# Fitting an antibody Fv to a DUF7837 protein

An acidic side chain is costly to bury without a polar partner, while an exposed hydrophobic one favors a close-fitting cover. This site on a DUF7837 domain-containing protein from Haloferacales posed both problems, with glutamates lying near aromatic and aliphatic side chains.

Target: MKLNDWMEGESHAPPSPLMTDSPPPLGHCPSCEREISAAWKLIEYDQADGDTGIFAECPSCEKVVKPE

Starting Fv: VH: EVQLLESGGGLVQPGGSLRLSCAASGFTFSDYSMSWVRQAPGKGLEWVSSIGVFFGLLYYADSVKGRFTISRDNSKNTLYLQMNSLRAEDTAVYYCARHGQSEEGGRPGLDVWGQGTTVTVSS VL: QAVLTQPASLSASPGASASLTCTLRSGFSVGDYTVYWYQQKPGSPPQYLLRYFDDSHKQQGSGVPSRFSGSKDASANAGILLISGLQSEDEADYYCMIRNVSNIVFGGGTKLTVL

Backbone model:
Amino acid sequence: MKLNDWMEGESHAPPSPLMTDSPPPLGHCPSCEREISAAWKLIEYDQADGDTGIFAECPSCEKVVKPE
Amino acid sequence: EVQLLESGGGLVQPGGSLRLSCAASGFTFSDYSMSWVRQAPGKGLEWVSSIGVFFGLLYYADSVKGRFTISRDNSKNTLYLQMNSLRAEDTAVYYCARHGQSEEGGRPGLDVWGQGTTVTVSS
Amino acid sequence: QAVLTQPASLSASPGASASLTCTLRSGFSVGDYTVYWYQQKPGSPPQYLLRYFDDSHKQQGSGVPSRFSGSKDASANAGILLISGLQSEDEADYYCMIRNVSNIVFGGGTKLTVL
């Protein structure tokens, strides 16, 4: 999913971690190394290599990051 | 001095519409995410809507989805809330609030609040 | 059920300390959220006091005295606002708040009376 497609019209939250099965964590914050749960996913986007990238917000640093 | 000033409140019948404005000054408005928070008489704070800087994302409380539209005009340093299909339970003081600034486009919590504008929805 | 629960009122004497709690509903863990605190006096808008995630991620609001501090009680699943050396001007309503990327939730507020 491309970033621009996600930003059309009204904003919508990514899929919620409140589903019956918790999704896996997104990775770690590059700054503070804290594990970032799926609840903090902001945007998914298509990378040049065909993989899906993720922007998330770190709940402690309050920055937009790419989880690692 | 950072300031937020709301206007556009008033008395309206159920089913009516109002547009609230929030004039910002003393900071680079386009760099900050913004929110509307309301407070019914004698009640607590209730978040209404937010608009982001990064990605242009819009967020709404479930109670107002489909009826309210948040927007901003960065050239006029102004935040807006278009309220349609108003109900008695929308009666409140409406505050404009600025999110704290974060490097990398994050949205920390609200650090500056306006004085509020009163919306009364009554027959 | 409310996401955040605060006691409706609390009283304390001048010079004493007050500990204001903000309890998260089951299904939310206080360790996963930054807890924000706001003060509101009658007839005025709320004012930002501070935020607390942990000792490495916390912030005092501009001009907020150091006698206001944040912490967490993990066993109670709660954020804590501590006000030490209470003064009469601390009499106010206090709100906690948490958020994620798409939602902001306030507690119901605590009215603090300084007697």

The structures and binding changes described here were computational predictions, not experimental observations. Numbering is sequential along each chain; binder residues are marked VH or VL, and unmarked residues belong to the target. Each variant was made from, and compared with, the best design so far.

## The CDR3 loops at the glutamates

The first variant combined VH Glu103 to Asp with VL Arg99 to Tyr. The glutamate had no steady target contact, whereas the arginine formed salt bridges with Glu57 and Glu62. The binder ended up with far worse predicted binding. It could not be placed reliably; losing the positive charge was the likelier cause, though the edits were not separated.

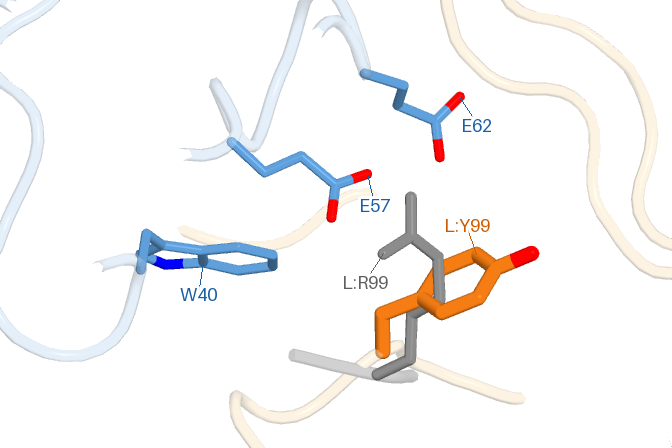
VL Arg99 (gray) to Tyr (orange), laid onto the earlier pose, with target Trp40, Glu57 and Glu62 in blue. Here and below, any dashes link polar atoms that lie close in one sampled model; the text follows the consensus of the predictions, so the two can differ.

VH Pro108 to Thr changed a residue resting against Glu62. For predicted binding, the edit was highly beneficial, and it was carried forward. Threonine still met Glu62, but the pose shifted: VH Arg107 gained a salt bridge with Glu57, VL Val101 reached that same glutamate, and VH Phe54 met Leu42. Releasing proline's backbone constraint may have let the loop settle better.

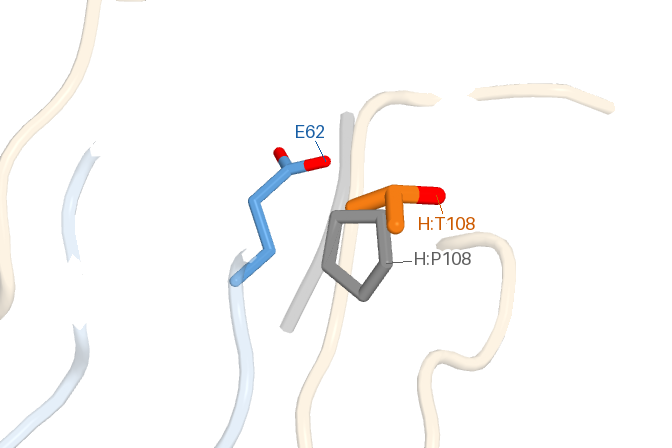
VH Pro108 to Thr beside Glu62, with the old binder laid onto the new pose.

## VH at the hydrophobic patch and Glu62

VH Phe55 to Trp enlarged a ring that lay against the target's Ile43 and Phe55. With it installed, the model gave a roughly equivalent binder, and the edit was not kept. Tryptophan met Met7 instead, while VH Phe54 left the target's Phe55 and Val64, and VL Arg99 lost its bridge to Glu62. The shifted pose seemed to offer a comparable fit.

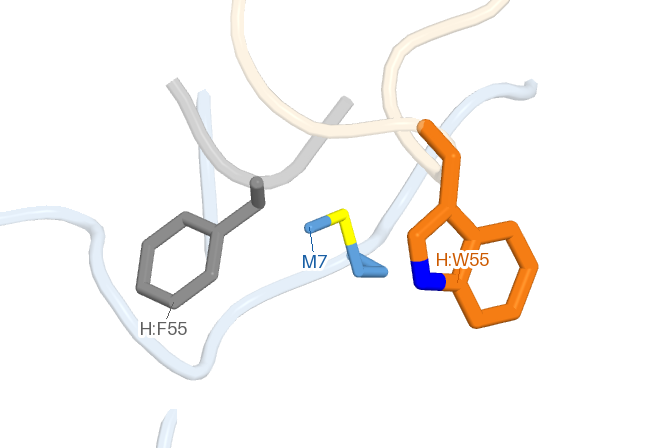
VH Phe55 to Trp near Met7, with the old binder laid onto the new pose.

VH Ser102 to Asp replaced a residue that touched Glu62 and hydrogen-bonded to its backbone. Computed binding appeared diminished, so serine stayed. The pose moved and aspartate lay against Lys63, plausibly because a carboxylate was unwelcome beside Glu62.

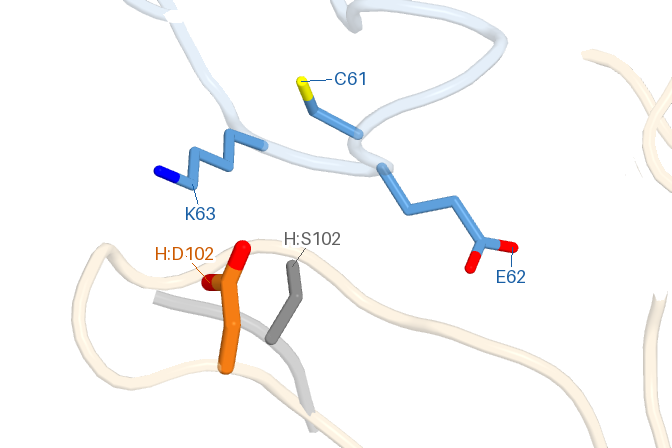
VH Ser102 to Asp with Cys61, Glu62 and Lys63.

## Around Pro59 and the neighboring strand

VL Asp32 to Phe altered a residue that only grazed Trp40 and Pro59. The model suggested that this greatly hindered recognition, and it was dropped. Phenylalanine got no closer to either, and the bridge from VL Arg99 to Glu62 disappeared. That loss had been tolerated earlier, so the contacts did not explain so large a penalty.

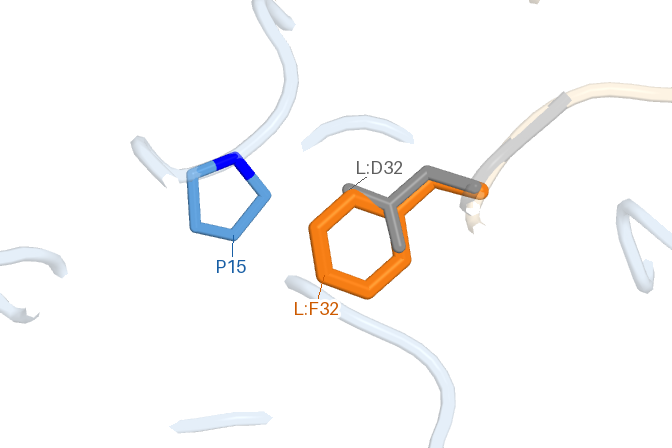
VL Asp32 to Phe with Pro15, the old binder laid onto the new pose.

VL Phe53 to Gln removed a ring seated against Arg34, Pro59 and Ser60. This variant was predicted to bind far worse and was set aside. No dependable pose emerged, but a flexible amide was probably a poor substitute for a flat surface against proline and arginine.

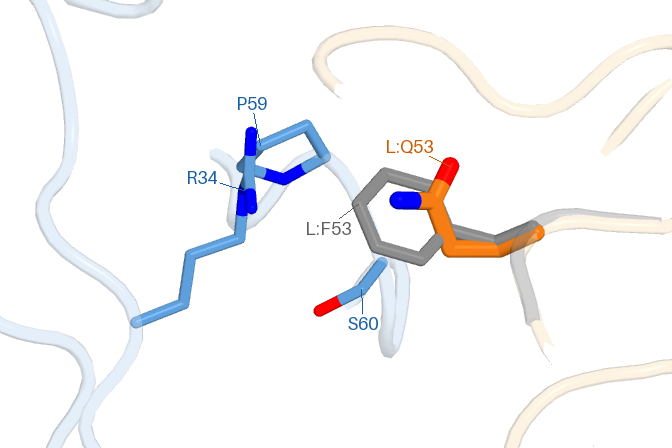
VL Phe53 to Gln, laid onto the earlier pose, with Arg34, Pro59 and Ser60.

VH Ser102 to Leu came with VL Phe28 to Tyr. The serine bonded to the Glu62 backbone, while the phenylalanine had no consistent partner. The pair was inconsequential for predicted binding and was not retained. In a shifted pose, leucine leaned on Glu62 and tyrosine brushed Pro15. Unless the edits offset each other, the hydrogen bond was dispensable, suggesting that charge had been aspartate's problem at VH 102.

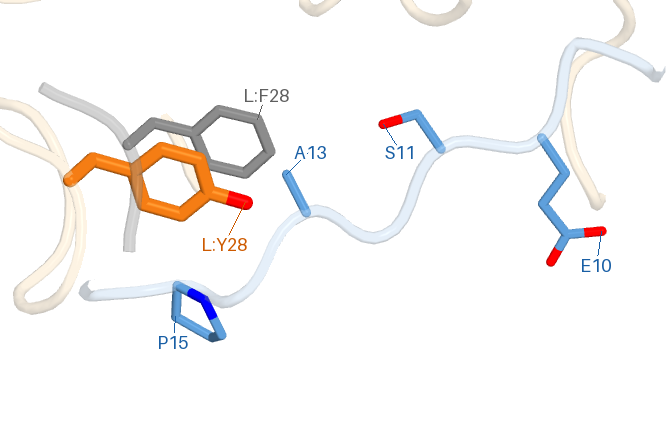
VL Phe28 to Tyr with Glu10, Ser11, Ala13 and Pro15.

VL Phe53 to Tyr added a hydroxyl to the ring facing Arg34, Pro59 and Ser60. It proved a far inferior binder in the model, so phenylalanine remained. Tyrosine kept those contacts and even hydrogen-bonded to Arg34, though VL Arg99 lost Glu62. The hydroxyl may have been costly to strip of water, but the contacts gave no clear explanation.

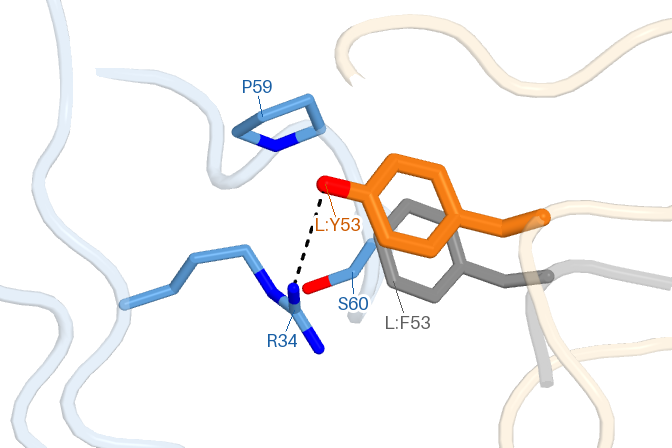
VL Phe53 to Tyr with Arg34, Pro59 and Ser60.

## Around Trp40 and Glu57

VH Val53 to Ser was paired with VL Val101 to Ala. The former valine had no stable contact; the latter touched Trp40, Lys41, Leu42 and Glu57. Predicted binding appeared enhanced, and both edits were carried forward. Alanine kept Trp40 and formed a backbone-to-backbone hydrogen bond with Ala39. As the pose shifted, VL Asn100 reached Ala39 and VH Phe55 reached Leu42, while VH Phe54 left the target's Leu42 and Phe55, and VL Arg99 lost Glu62. A smaller side chain may have let the backbones approach, although neither edit was tested alone.

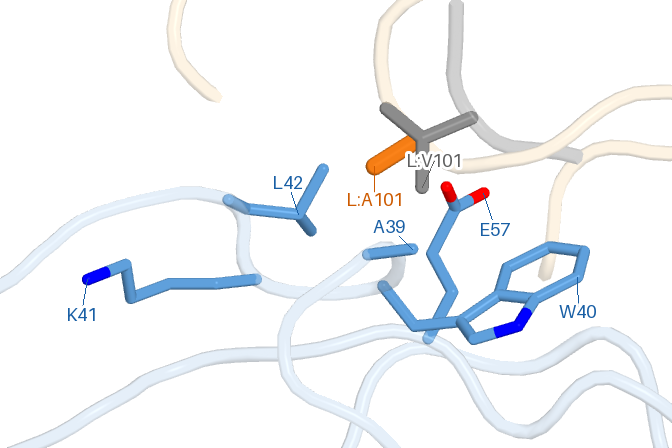
VL Val101 to Ala with Ala39, Trp40, Lys41, Leu42 and Glu57.

VH Glu104 to Gly and VH Arg107 to Ile replaced, respectively, a contact with Lys63 and a salt bridge with Glu57. The model suggested that together they hindered recognition, and neither was kept. The binder adopted a different pose, with glycine skimming Glu62 and Lys63 and isoleucine scarcely reaching Glu57. Lost charge complementarity was a reasonable explanation.

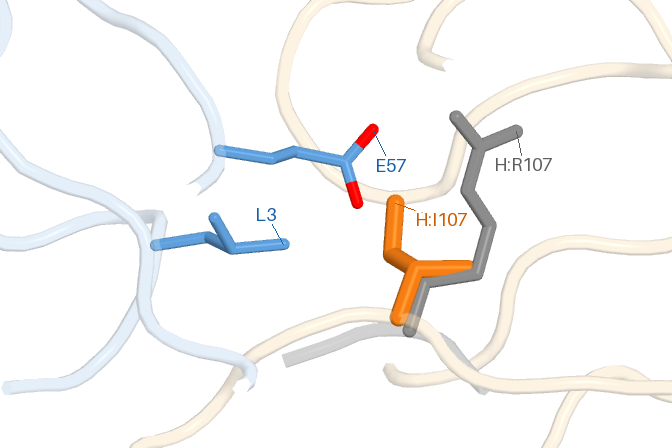
VH Arg107 to Ile with Leu3 and Glu57, the old binder laid onto the new pose.

VL Arg99 to Leu and VL Val105 to Tyr changed a salt-bridge partner of Glu57 and a neighbor of Trp6. The binder ended up far worse in predicted binding, and the pair was discarded. Its pose was uncertain. As in the first variant, removing the arginine may have left acidic surface uncompensated, though crowding by tyrosine was also possible.

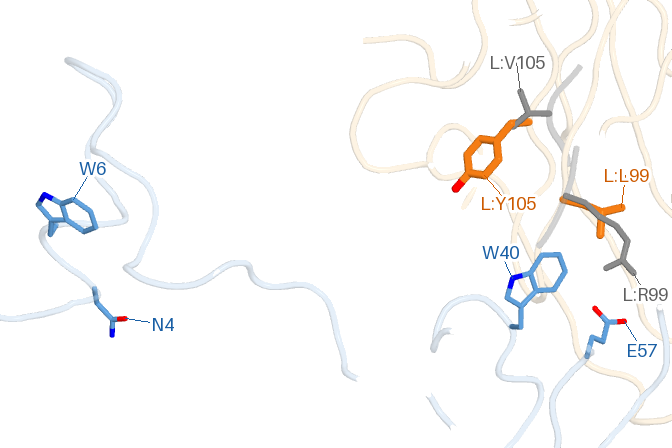
VL Arg99 to Leu and VL Val105 to Tyr with Asn4, Trp6, Trp40 and Glu57.

## Trp6 and the strands bearing Leu42 and Glu62

VH Leu57 to Ser accompanied VL Asn103 to Val. The leucine covered Leu42 and Ile43, and the asparagine touched Trp6. The combination was harmful to modelled binding and was left behind. Valine still met Trp6, but serine hardly reached Leu42, and the shifted pose lost the hydrogen bond from VL Tyr36 to Glu62. Reduced hydrophobic cover probably contributed.

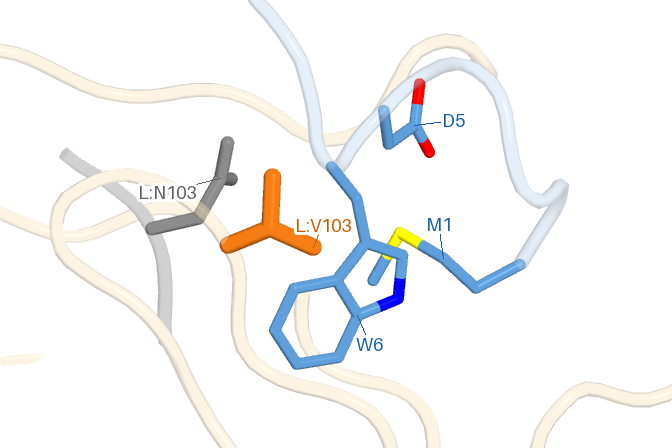
VL Asn103 to Val with Met1, Asp5 and Trp6.

VL Phe28 to Leu changed a ring that by now rested on Trp6. The result was an equivalent binder by prediction, so phenylalanine stayed. Leucine preserved the contact, suggesting that aromaticity was unnecessary here.

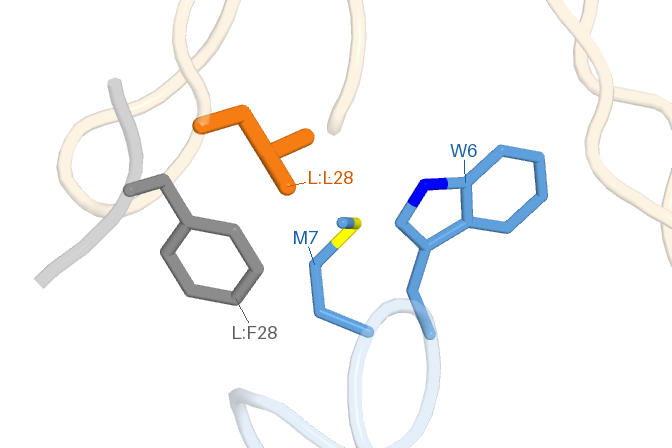
VL Phe28 to Leu with Trp6 and Met7.

VH Leu57 to Trp enlarged the side chain over Leu42 and Ile43. In its presence, computed binding appeared greatly diminished, and leucine was retained. Tryptophan only grazed Leu42, the pose moved, and VL Tyr36 again lost its bond to Glu62. Taken with the serine variant, this implied a preference for a medium-sized hydrophobic residue.

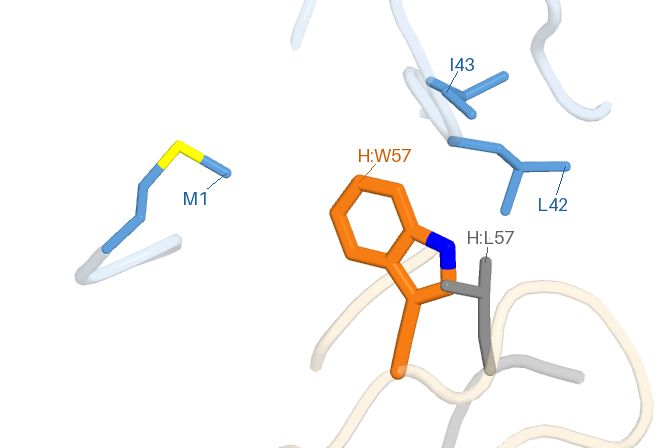
VH Leu57 to Trp with Met1, Leu42 and Ile43.

VL Ile98 to Val shortened a side chain touching Trp6. The model suggested essentially no effect on recognition, and the edit was not adopted. Valine made no steady contact, but VH Arg107 settled against Glu57 in the shifted pose, perhaps compensating.

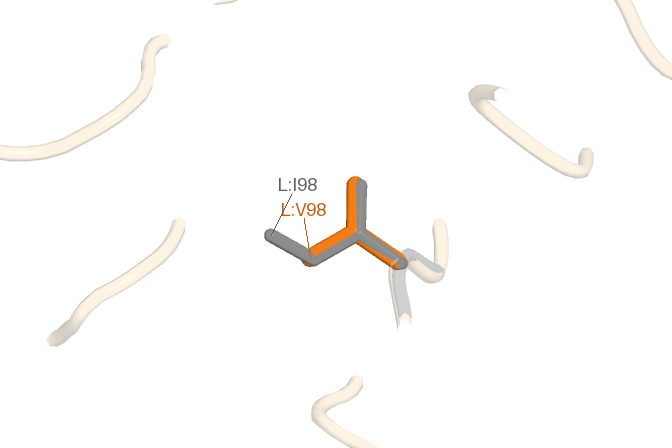
VL Ile98 to Val, with the old binder laid onto the new pose and no target residue close enough to draw.

VH Gly106 to Glu added a side chain where the backbone hydrogen-bonded to that of Glu62. The variant was expected to bind worse, so glycine stayed. The pose shifted and the bond gave way to glancing contacts with Glu62 and Val64. Bulk, negative charge or reduced backbone freedom could each have been responsible.

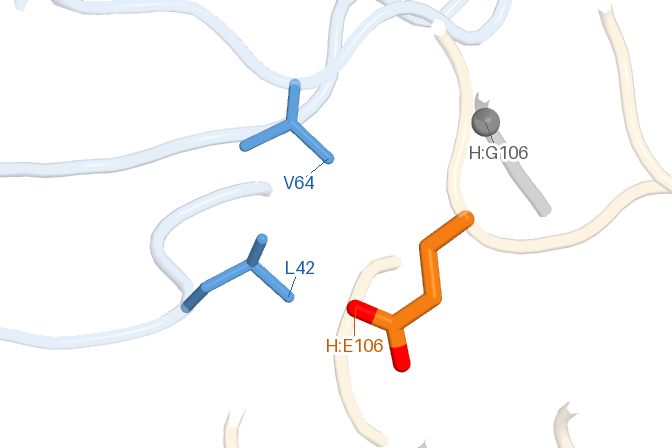
VH Gly106 to Glu with Leu42 and Val64, the old binder laid onto the new pose.

VH Phe55 to Leu replaced a ring spanning the target's Leu42, Ile43 and Phe55. This was harmful to predicted binding and was not kept. In the altered pose, leucine held only Ile43. Since tryptophan had been tolerated in an earlier design, a broad aromatic surface seemed to matter.

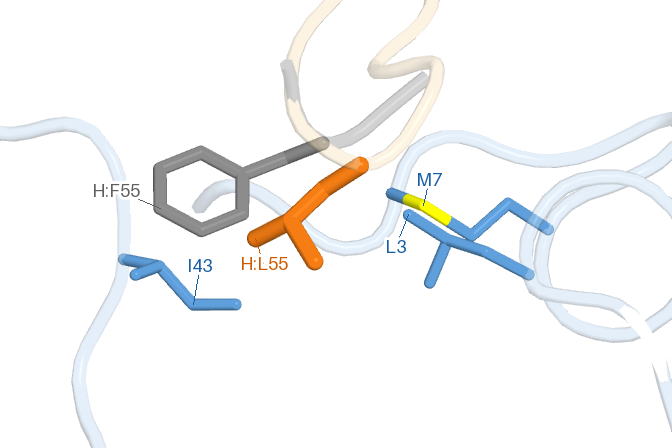
VH Phe55 to Leu with Leu3, Met7 and Ile43, the old binder laid onto the new pose.

VL Ile104 to Ser changed a residue in marginal contact with Asn4 and Trp6. With it installed, the model gave a superior binder, and the edit was kept. Serine itself only brushed Trp6, but the pose shifted: VL Phe28 met Leu3, VL Tyr33 hydrogen-bonded to Trp6, and VL Asn100 bonded to that residue's backbone. The benefit was probably indirect, with less bulk letting nearby residues settle against the helix.

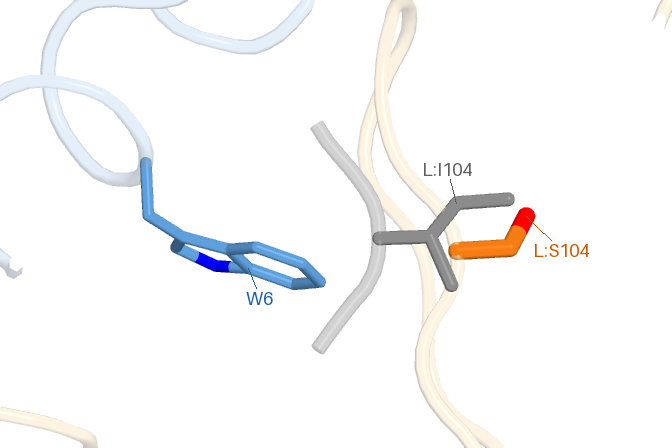
VL Ile104 to Ser beside Trp6.

## The whole interface

The best design overall carried VH Val53 to Ser, VH Pro108 to Thr, VL Val101 to Ala and VL Ile104 to Ser. It was predicted to bind far better than the start, with a confidently modelled interface.

Final Fv: VH: EVQLLESGGGLVQPGGSLRLSCAASGFTFSDYSMSWVRQAPGKGLEWVSSIGSFFGLLYYADSVKGRFTISRDNSKNTLYLQMNSLRAEDTAVYYCARHGQSEEGGRTGLDVWGQGTTVTVSS VL: QAVLTQPASLSASPGASASLTCTLRSGFSVGDYTVYWYQQKPGSPPQYLLRYFDDSHKQQGSGVPSRFSGSKDASANAGILLISGLQSEDEADYYCMIRNASNSVFGGGTKLTVL

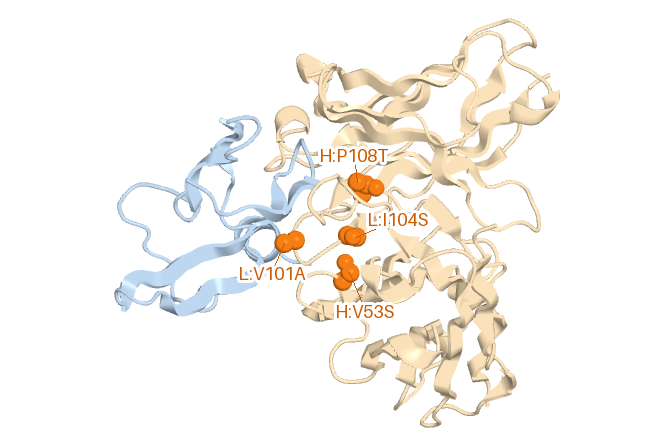
The final complex, with the target pale blue, the binder pale orange and side chains that differ from the start as orange spheres.

The predictions favored positive and polar partners for the glutamates: VL Arg99 and VH Arg107 at Glu57, with the untested VL Arg51 and VL Tyr36 at Glu62. Nearby, they preferred threonine to proline at VH 108 and disfavored acidic side chains at VH 102 and VH 106.

Over Leu42 and Ile43, they favored an aromatic ring at VH 55 and leucine at VH 57, where tryptophan fared badly. Against Arg34, Pro59 and Ser60, they preferred phenylalanine at VL 53 to either glutamine or tyrosine, and at VL 32 they preferred aspartate to phenylalanine. Around Trp6, VL 28 and VL 98 tolerated modest hydrophobic swaps. Elsewhere in that region, the predictions favored a small residue at VL 104 and probably at VL 101, apparently leaving room for hydrogen bonds to Trp6 and Ala39.